Minibinder variants against a Nocardiopsis acyl carrier protein

The target is an acyl carrier protein from Nocardiopsis.

Target sequence: MTDSVDGVSELRAWLIEEVARRTATDPRRVDPALPFSALGLTSRGAAELTGALEVHMGRPVPTLLAWQYPSIDTLARHLVTGAHPAAAAGPAPAAGAPAEEPFRR

Starting binder sequence: MTREEKREIALRAMKKVFSNPEAFMKEQIKDLSKKGKSSEEVKEELYDLFYYLVYRQARQEGVLEEVEEVFYDVYDELWERVTA

Folding the sequences together gives this model.
Amino acid sequence: MTDSVDGVSELRAWLIEEVARRTATDPRRVDPALPFSALGLTSRGAAELTGALEVHMGRPVPTLLAWQYPSIDTLARHLVTGAHPAAAAGPAPAAGAPAEEPFRR
Amino acid sequence: MTREEKREIALRAMKKVFSNPEAFMKEQIKDLSKKGKSSEEVKEELYDLFYYLVYRQARQEGVLEEVEEVFYDVYDELWERVTA
């Protein structure tokens, strides 16, 4: 658990293989920077991927995490480092964050 | 067990998966429609997604049969509320 750099590389490689299997593509053709939908995963396929990832890592993985980090690179980085993308991108309000202001003119 | 009780079980399982199911569904409809999918295609794809996630939760809670019996109706009600 102390080797976070090796963890990202290992997790990225595992995700590449898993996405390739689920989309019937060559792992060498899987672009880890593209959104899962552009790689050919259905919405259910992305959710299944997070379930398989939870088993692989041996710890809970929120099933909606693939919607916040929708590529292999961003998902792997987030799962290993925990807070790294929070400094650069924070799409946390995508899951029903009602930021409506009742009245501010 | 009544149908109403089964519906409550399904809604509780869904709320454990989705903190706000309506908001999540709205976001997915927008995203999938941008990819050129019809309303029917979006409804079917999101049904598969919601079913899979809620099934996992219901199985973990030991209430799979109860949830399976009512899930289509629960999903359809959510869809209609979001798309109305």

Every structure and outcome here reflects a computational prediction of the interface, not a laboratory measurement.

With the starting binder as the parent, what happens when its third helix takes two replacements, L49K and R56S?

Result: Computed binding goes down sharply. In the parent, L49 rests against target S43 and W67, while R56 only grazes target A47, E54 and T63. The mutant cannot be placed reliably. Burying a charged lysine where leucine meets tryptophan is a plausible cause, though the two replacements are not tested separately.

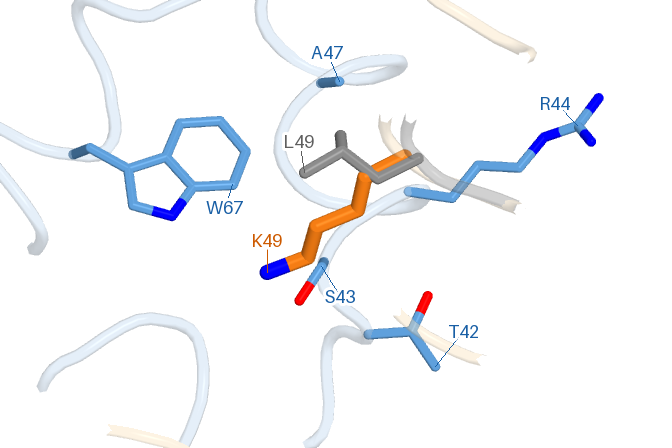
L49K is overlaid on the parent's pose, with the old side chain gray, the new one orange, and target residues, including S43 and W67, blue. Each close-up shows one of several predicted models, with close polar atoms joined by dashes; the text counts only contacts that most of the models share.

Can serine stand in for glutamate in the binder's third helix, as E45S?

Result: Predicted binding is much weaker. The parent's E45 lies against target S43 and hydrogen bonds to both its backbone and its side chain. No dependable pose emerges with serine, which suggests that a short hydroxyl cannot reproduce the carboxylate's grip.

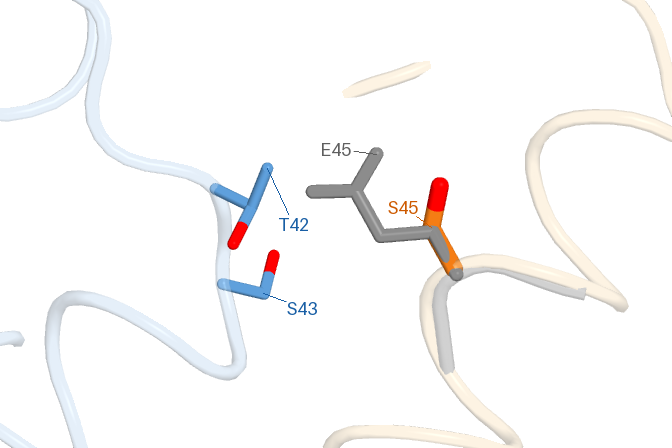
E45S is laid onto the parent's pose beside target T42 and S43.

What does N20P do in the loop after the binder's first helix?

Result: Predicted affinity is essentially unchanged, and the parent is retained. N20 brushes target G96, whereas proline has no lasting partner. The pose shifts, with binder R56 gaining a salt bridge to target E54 and binder K35 losing its packing against target S37. These changes may offset each other.

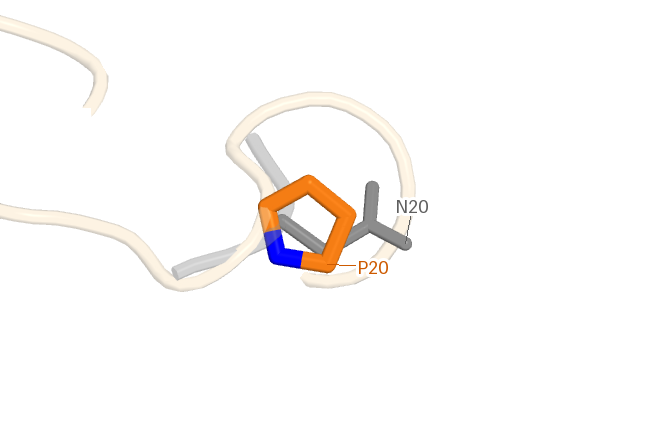
N20P is shown with the parent laid onto the new pose and no target residue near enough to draw.

How does proline fare within the third helix, as E45P?

Result: This mutant is a poorer predicted binder. Proline cannot supply glutamate's hydrogen bonds to target S43, and the binder's placement becomes uncertain. Losing the carboxylate probably hurts here as it does with serine, although the contacts do not explain why proline costs less.

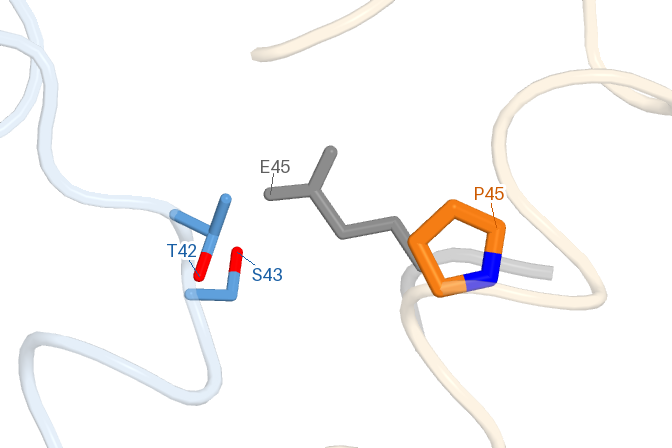
E45P is superimposed on the parent's pose near target T42 and S43.

Suppose the binder's second helix trades lysine for glutamine, K35Q. Which way does the prediction move?

Result: Predicted affinity rises greatly, and this mutant becomes the parent. K35 hydrogen bonds to target S37 and presses against it, while Q35 hardly reaches it. The contacts alone do not explain the gain. Perhaps holding a positive charge at this spot costs more than its hydrogen bond returns.

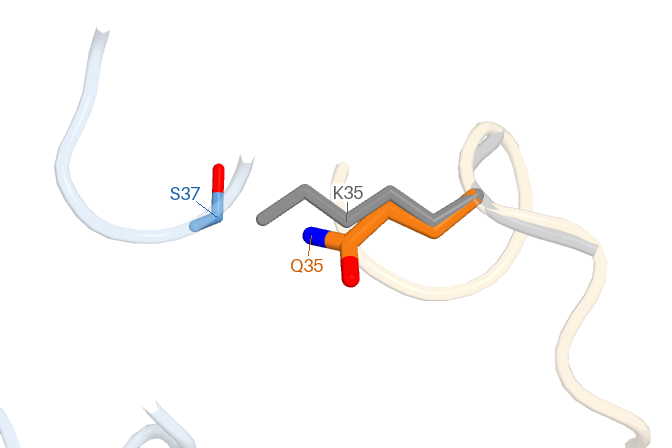
K35Q appears beside target S37, with the earlier binder laid onto the new pose.

What follows from Y51E, which exchanges a ring for an acid in the third helix?

Result: Computed binding goes up. Binder Y51 has no stable contact with the target, but E51 forms a salt bridge with target R44. The gain likely comes from giving that arginine a complementary charge at a previously idle position. Y51E joins K35Q in the parent.

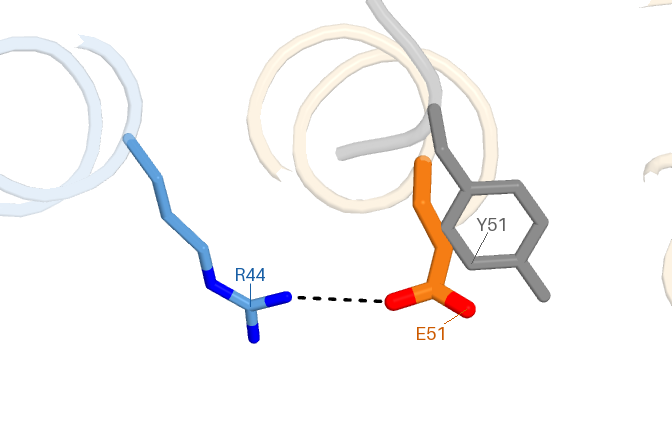
Y51E is shown with target R44.

And if the neighboring binder tyrosine becomes proline, Y52P?

Result: The mutant is far inferior by the score. Y52 spreads across target R44, A47 and E48, and with proline there is no trustworthy pose. Removing the broad ring probably takes away important packing, and proline may also distort the helix.

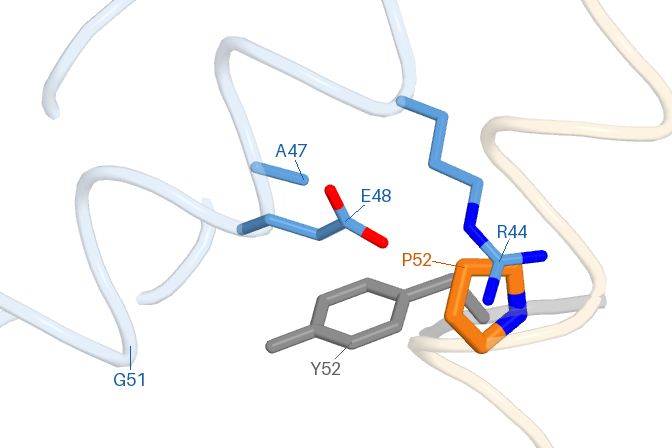
Y52P is placed on the parent's pose opposite target R44, A47, E48 and G51.

What about an aromatic ring one step along the same helix, L53Y?

Result: Predicted affinity falls steeply. The parent's L53 nestles against target A47 and T63, but the mutant has no well-defined position on the target. This patch seems to suit a compact nonpolar side chain, and tyrosine may be too long or too polar at its tip.

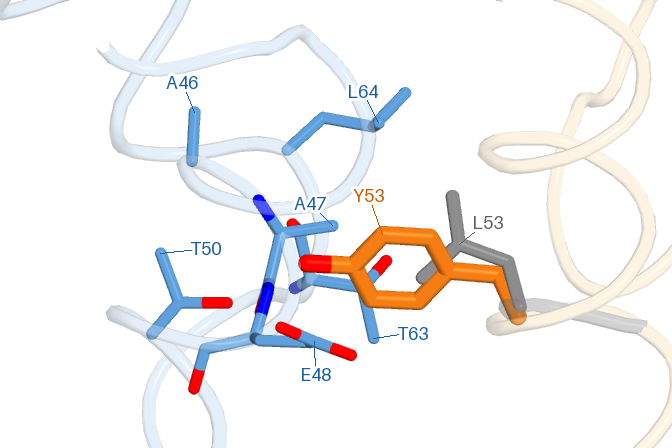
L53Y is overlaid on the parent's pose among target residues including A47, T63 and L64.

How does the binder respond to D31V in its second helix together with E51W in its third?

Result: Predicted binding is weaker. Neither aspartate nor valine at binder position 31 holds a contact with the target. At position 51, tryptophan gives up the salt bridge to target R44 and finds no steady substitute, and the pose shifts. The lost charge pair is the likelier cause, consistent with Y51E, but D31V may contribute.

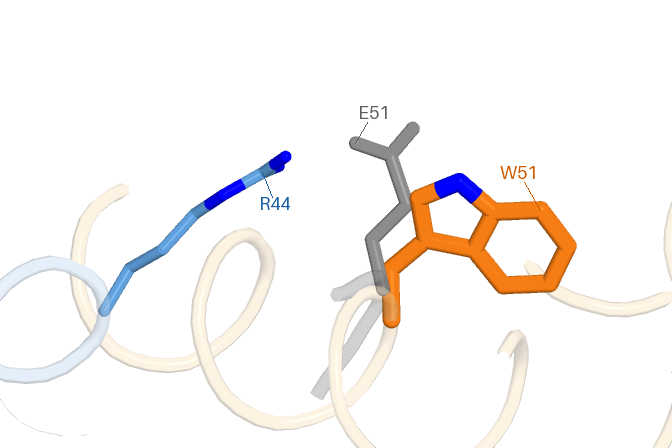
E51W is shown near target R44.

What comes of pairing L32Y in the second helix with L53N in the third?

Result: The pair makes a much poorer predicted binder. In the parent, L32 only skims target S43, while L53 sits against target A47 and T63. The mutant's pose is too uncertain to read contacts from. Asparagine is close to leucine in size, so its polarity may be the trouble, though the added bulk at position 32 could matter too.

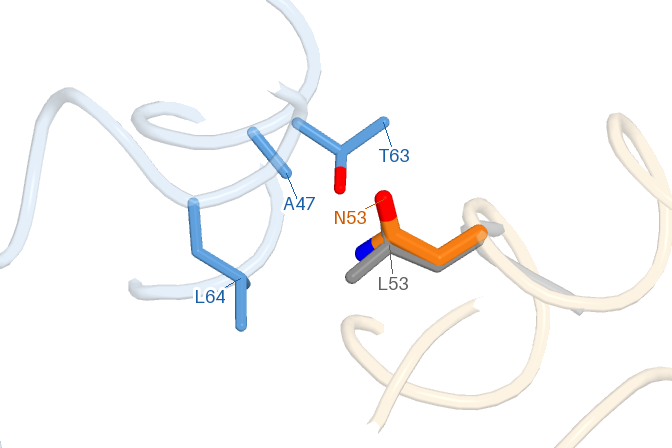
L53N is laid onto the parent's pose by target A47, T63 and L64.

Binder Y52 lies next to target E48. What does a positive charge do there, as Y52R?

Result: Computed binding goes down a long way. Tyrosine's packing against target R44, A47 and E48 gives way to an unresolved interface. Arginine could in principle pair with target E48, but it would also lie near the positive R44, and it probably covers this surface less well than an aromatic ring.

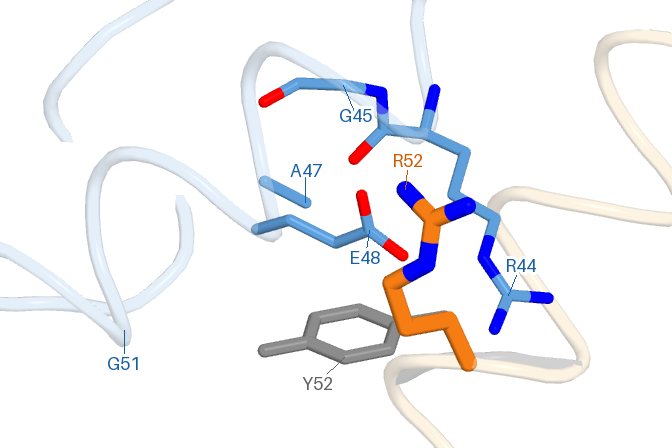
Y52R is superimposed on the parent's pose near target residues including R44, A47 and E48.

How does lysine do at that position, as Y52K?

Result: Predicted binding is again far weaker than the parent's, with no reliable pose. Proline, arginine and lysine differ in many ways, but all remove the ring that lies over target R44, A47 and E48. That shared loss is the simplest explanation.

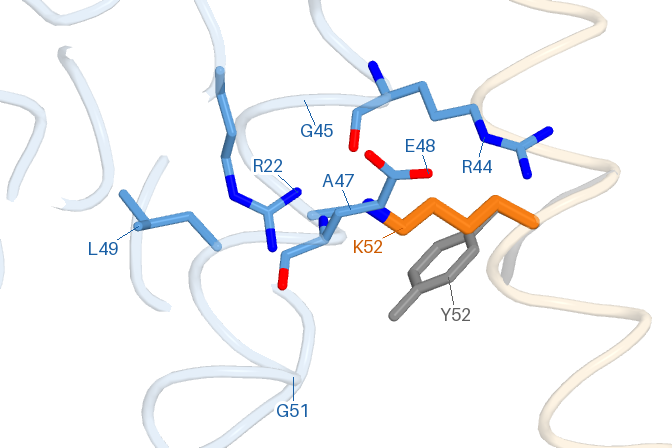
Y52K is set on the parent's pose, with R44, A47 and E48 among the target residues drawn.

Does L11K, in the binder's first helix, change the prediction?

Result: Computed binding holds about level, and the parent stays. Neither leucine nor lysine makes a persistent target contact here. Elsewhere, binder E45 loses its packing against target T42, apparently at little cost. Position 11 probably tolerates a charge because it lies away from the interface.

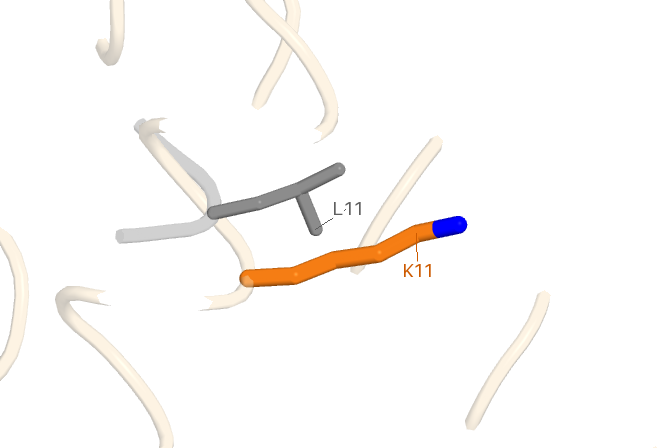
L11K is shown with no target residue close enough to draw.

What happens when F18V, in the binder's first loop, is combined with E27K in its second helix?

Result: This mutant is a better predicted binder, and both replacements pass into the parent. F18 leans on target L64, which the smaller valine only grazes, and position 27 has no steady contact before or after. The pose shifts: binder D48 gains a backbone hydrogen bond with target R44, binder R56 gains a hydrogen bond to target T63, and binder L53 trades target A47 for L64. A smaller loop residue may let the third helix settle differently, but the charge reversal could also help, so neither replacement can be credited alone.

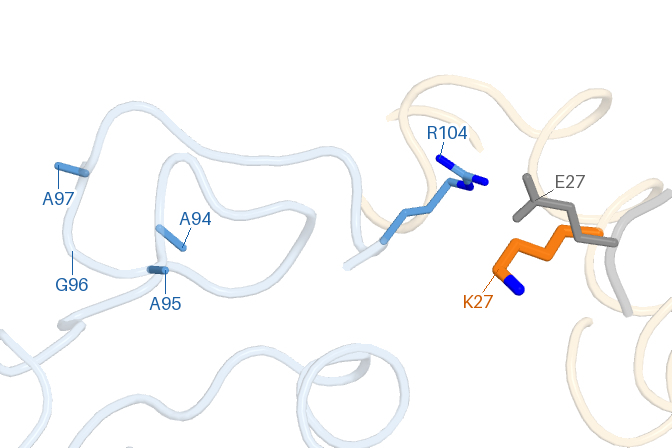
E27K is shown with target A94, A95, G96, A97 and R104.

What if S19W, in that same loop, accompanies Y52K?

Result: Predicted affinity falls far below the parent's. Binder S19 has no regular target partner, whereas Y52 covers target R44, A47 and E48. The mutant has no convincing pose. Y52K alone was enough for a large drop in the previous parent, and the tryptophan evidently does not rescue it.

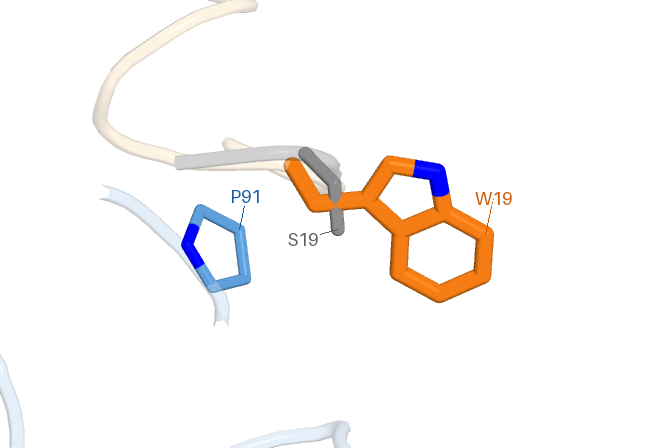
S19W is overlaid on the parent's pose near target P91.

What is the effect of exchanging two binder leucines, with L32T in the second helix and L49W in the third?

Result: By the score, the mutant is greatly inferior. The parent's L32 makes only glancing contact with target S43, but L49 fits against target S43, R44 and W67. The mutant's placement is uncertain. Tryptophan may crowd a site suited to leucine, much as lysine may bring it an unwelcome charge, although both were tested alongside another replacement.

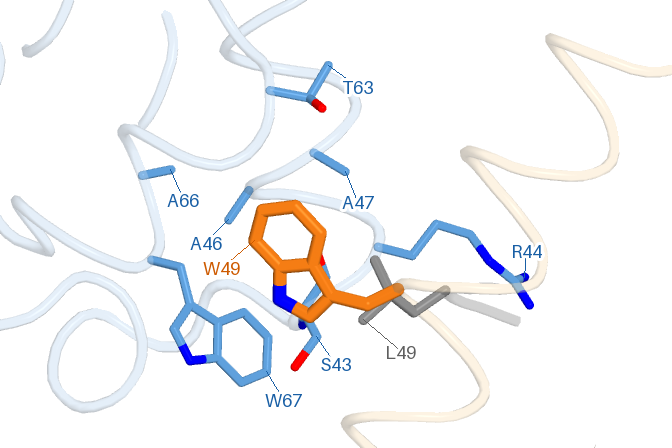
L49W is shown among target residues including S43, R44 and W67.

Where do two nonpolar replacements lead, Q35M in the second helix and E45I in the third?

Result: Computed binding goes down heavily, and no pose can be trusted. Binder Q35 has just a faint contact with target S37 to lose, while isoleucine cannot make the hydrogen bonds from binder E45 to target S43. That loss fits the serine and proline mutants, though methionine's share is unknown.

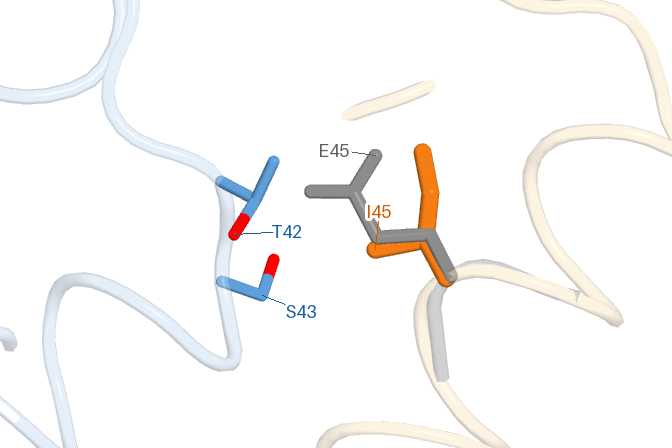
E45I is laid onto the parent's pose beside target T42 and S43.

The best design overall carries F18V, E27K, K35Q and Y51E. Its predicted binding is much stronger than the starting binder's, and its interface is modelled with confidence.

Final binder sequence: MTREEKREIALRAMKKVVSNPEAFMKKQIKDLSKQGKSSEEVKEELYDLFEYLVYRQARQEGVLEEVEEVFYDVYDELWERVTA

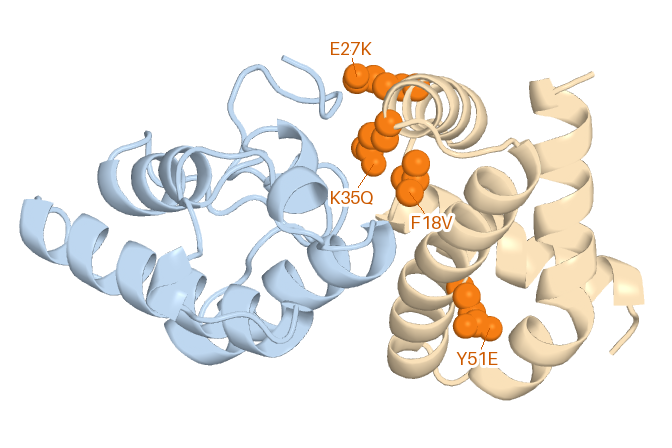
The final complex shows the target in pale blue and the binder in pale orange, with side chains that differ from the start as orange spheres.

What, then, does this target want from a binder? The predictions favor an interface carried by the binder's third helix. They favor glutamate at 45 to hydrogen bond with target S43, glutamate at 51 to pair with target R44, and tyrosine at 52 to lie across target R44, A47 and E48. Medium-sized nonpolar side chains appear to suit positions 49 and 53, where one leucine meets target S43, R44 and W67 and the other meets target T63 and L64.

Around that core, binder D48 engages target R44, and binder R56 bonds with target E54 and T63. From the second helix, F24 rests on target L64 and W67, and Q28 hydrogen bonds to that same tryptophan. None of these supporting residues is tested on its own.

At the edges, the predictions prefer glutamine to lysine at binder position 35, and they favor valine at 18 together with lysine at 27. They argue against removing the carboxylate at 45 or 51, putting proline or a positive charge at 52, or placing tyrosine at 53. On the less direct evidence of paired replacements, they also discourage asparagine at 53 and charge or extra bulk at 49.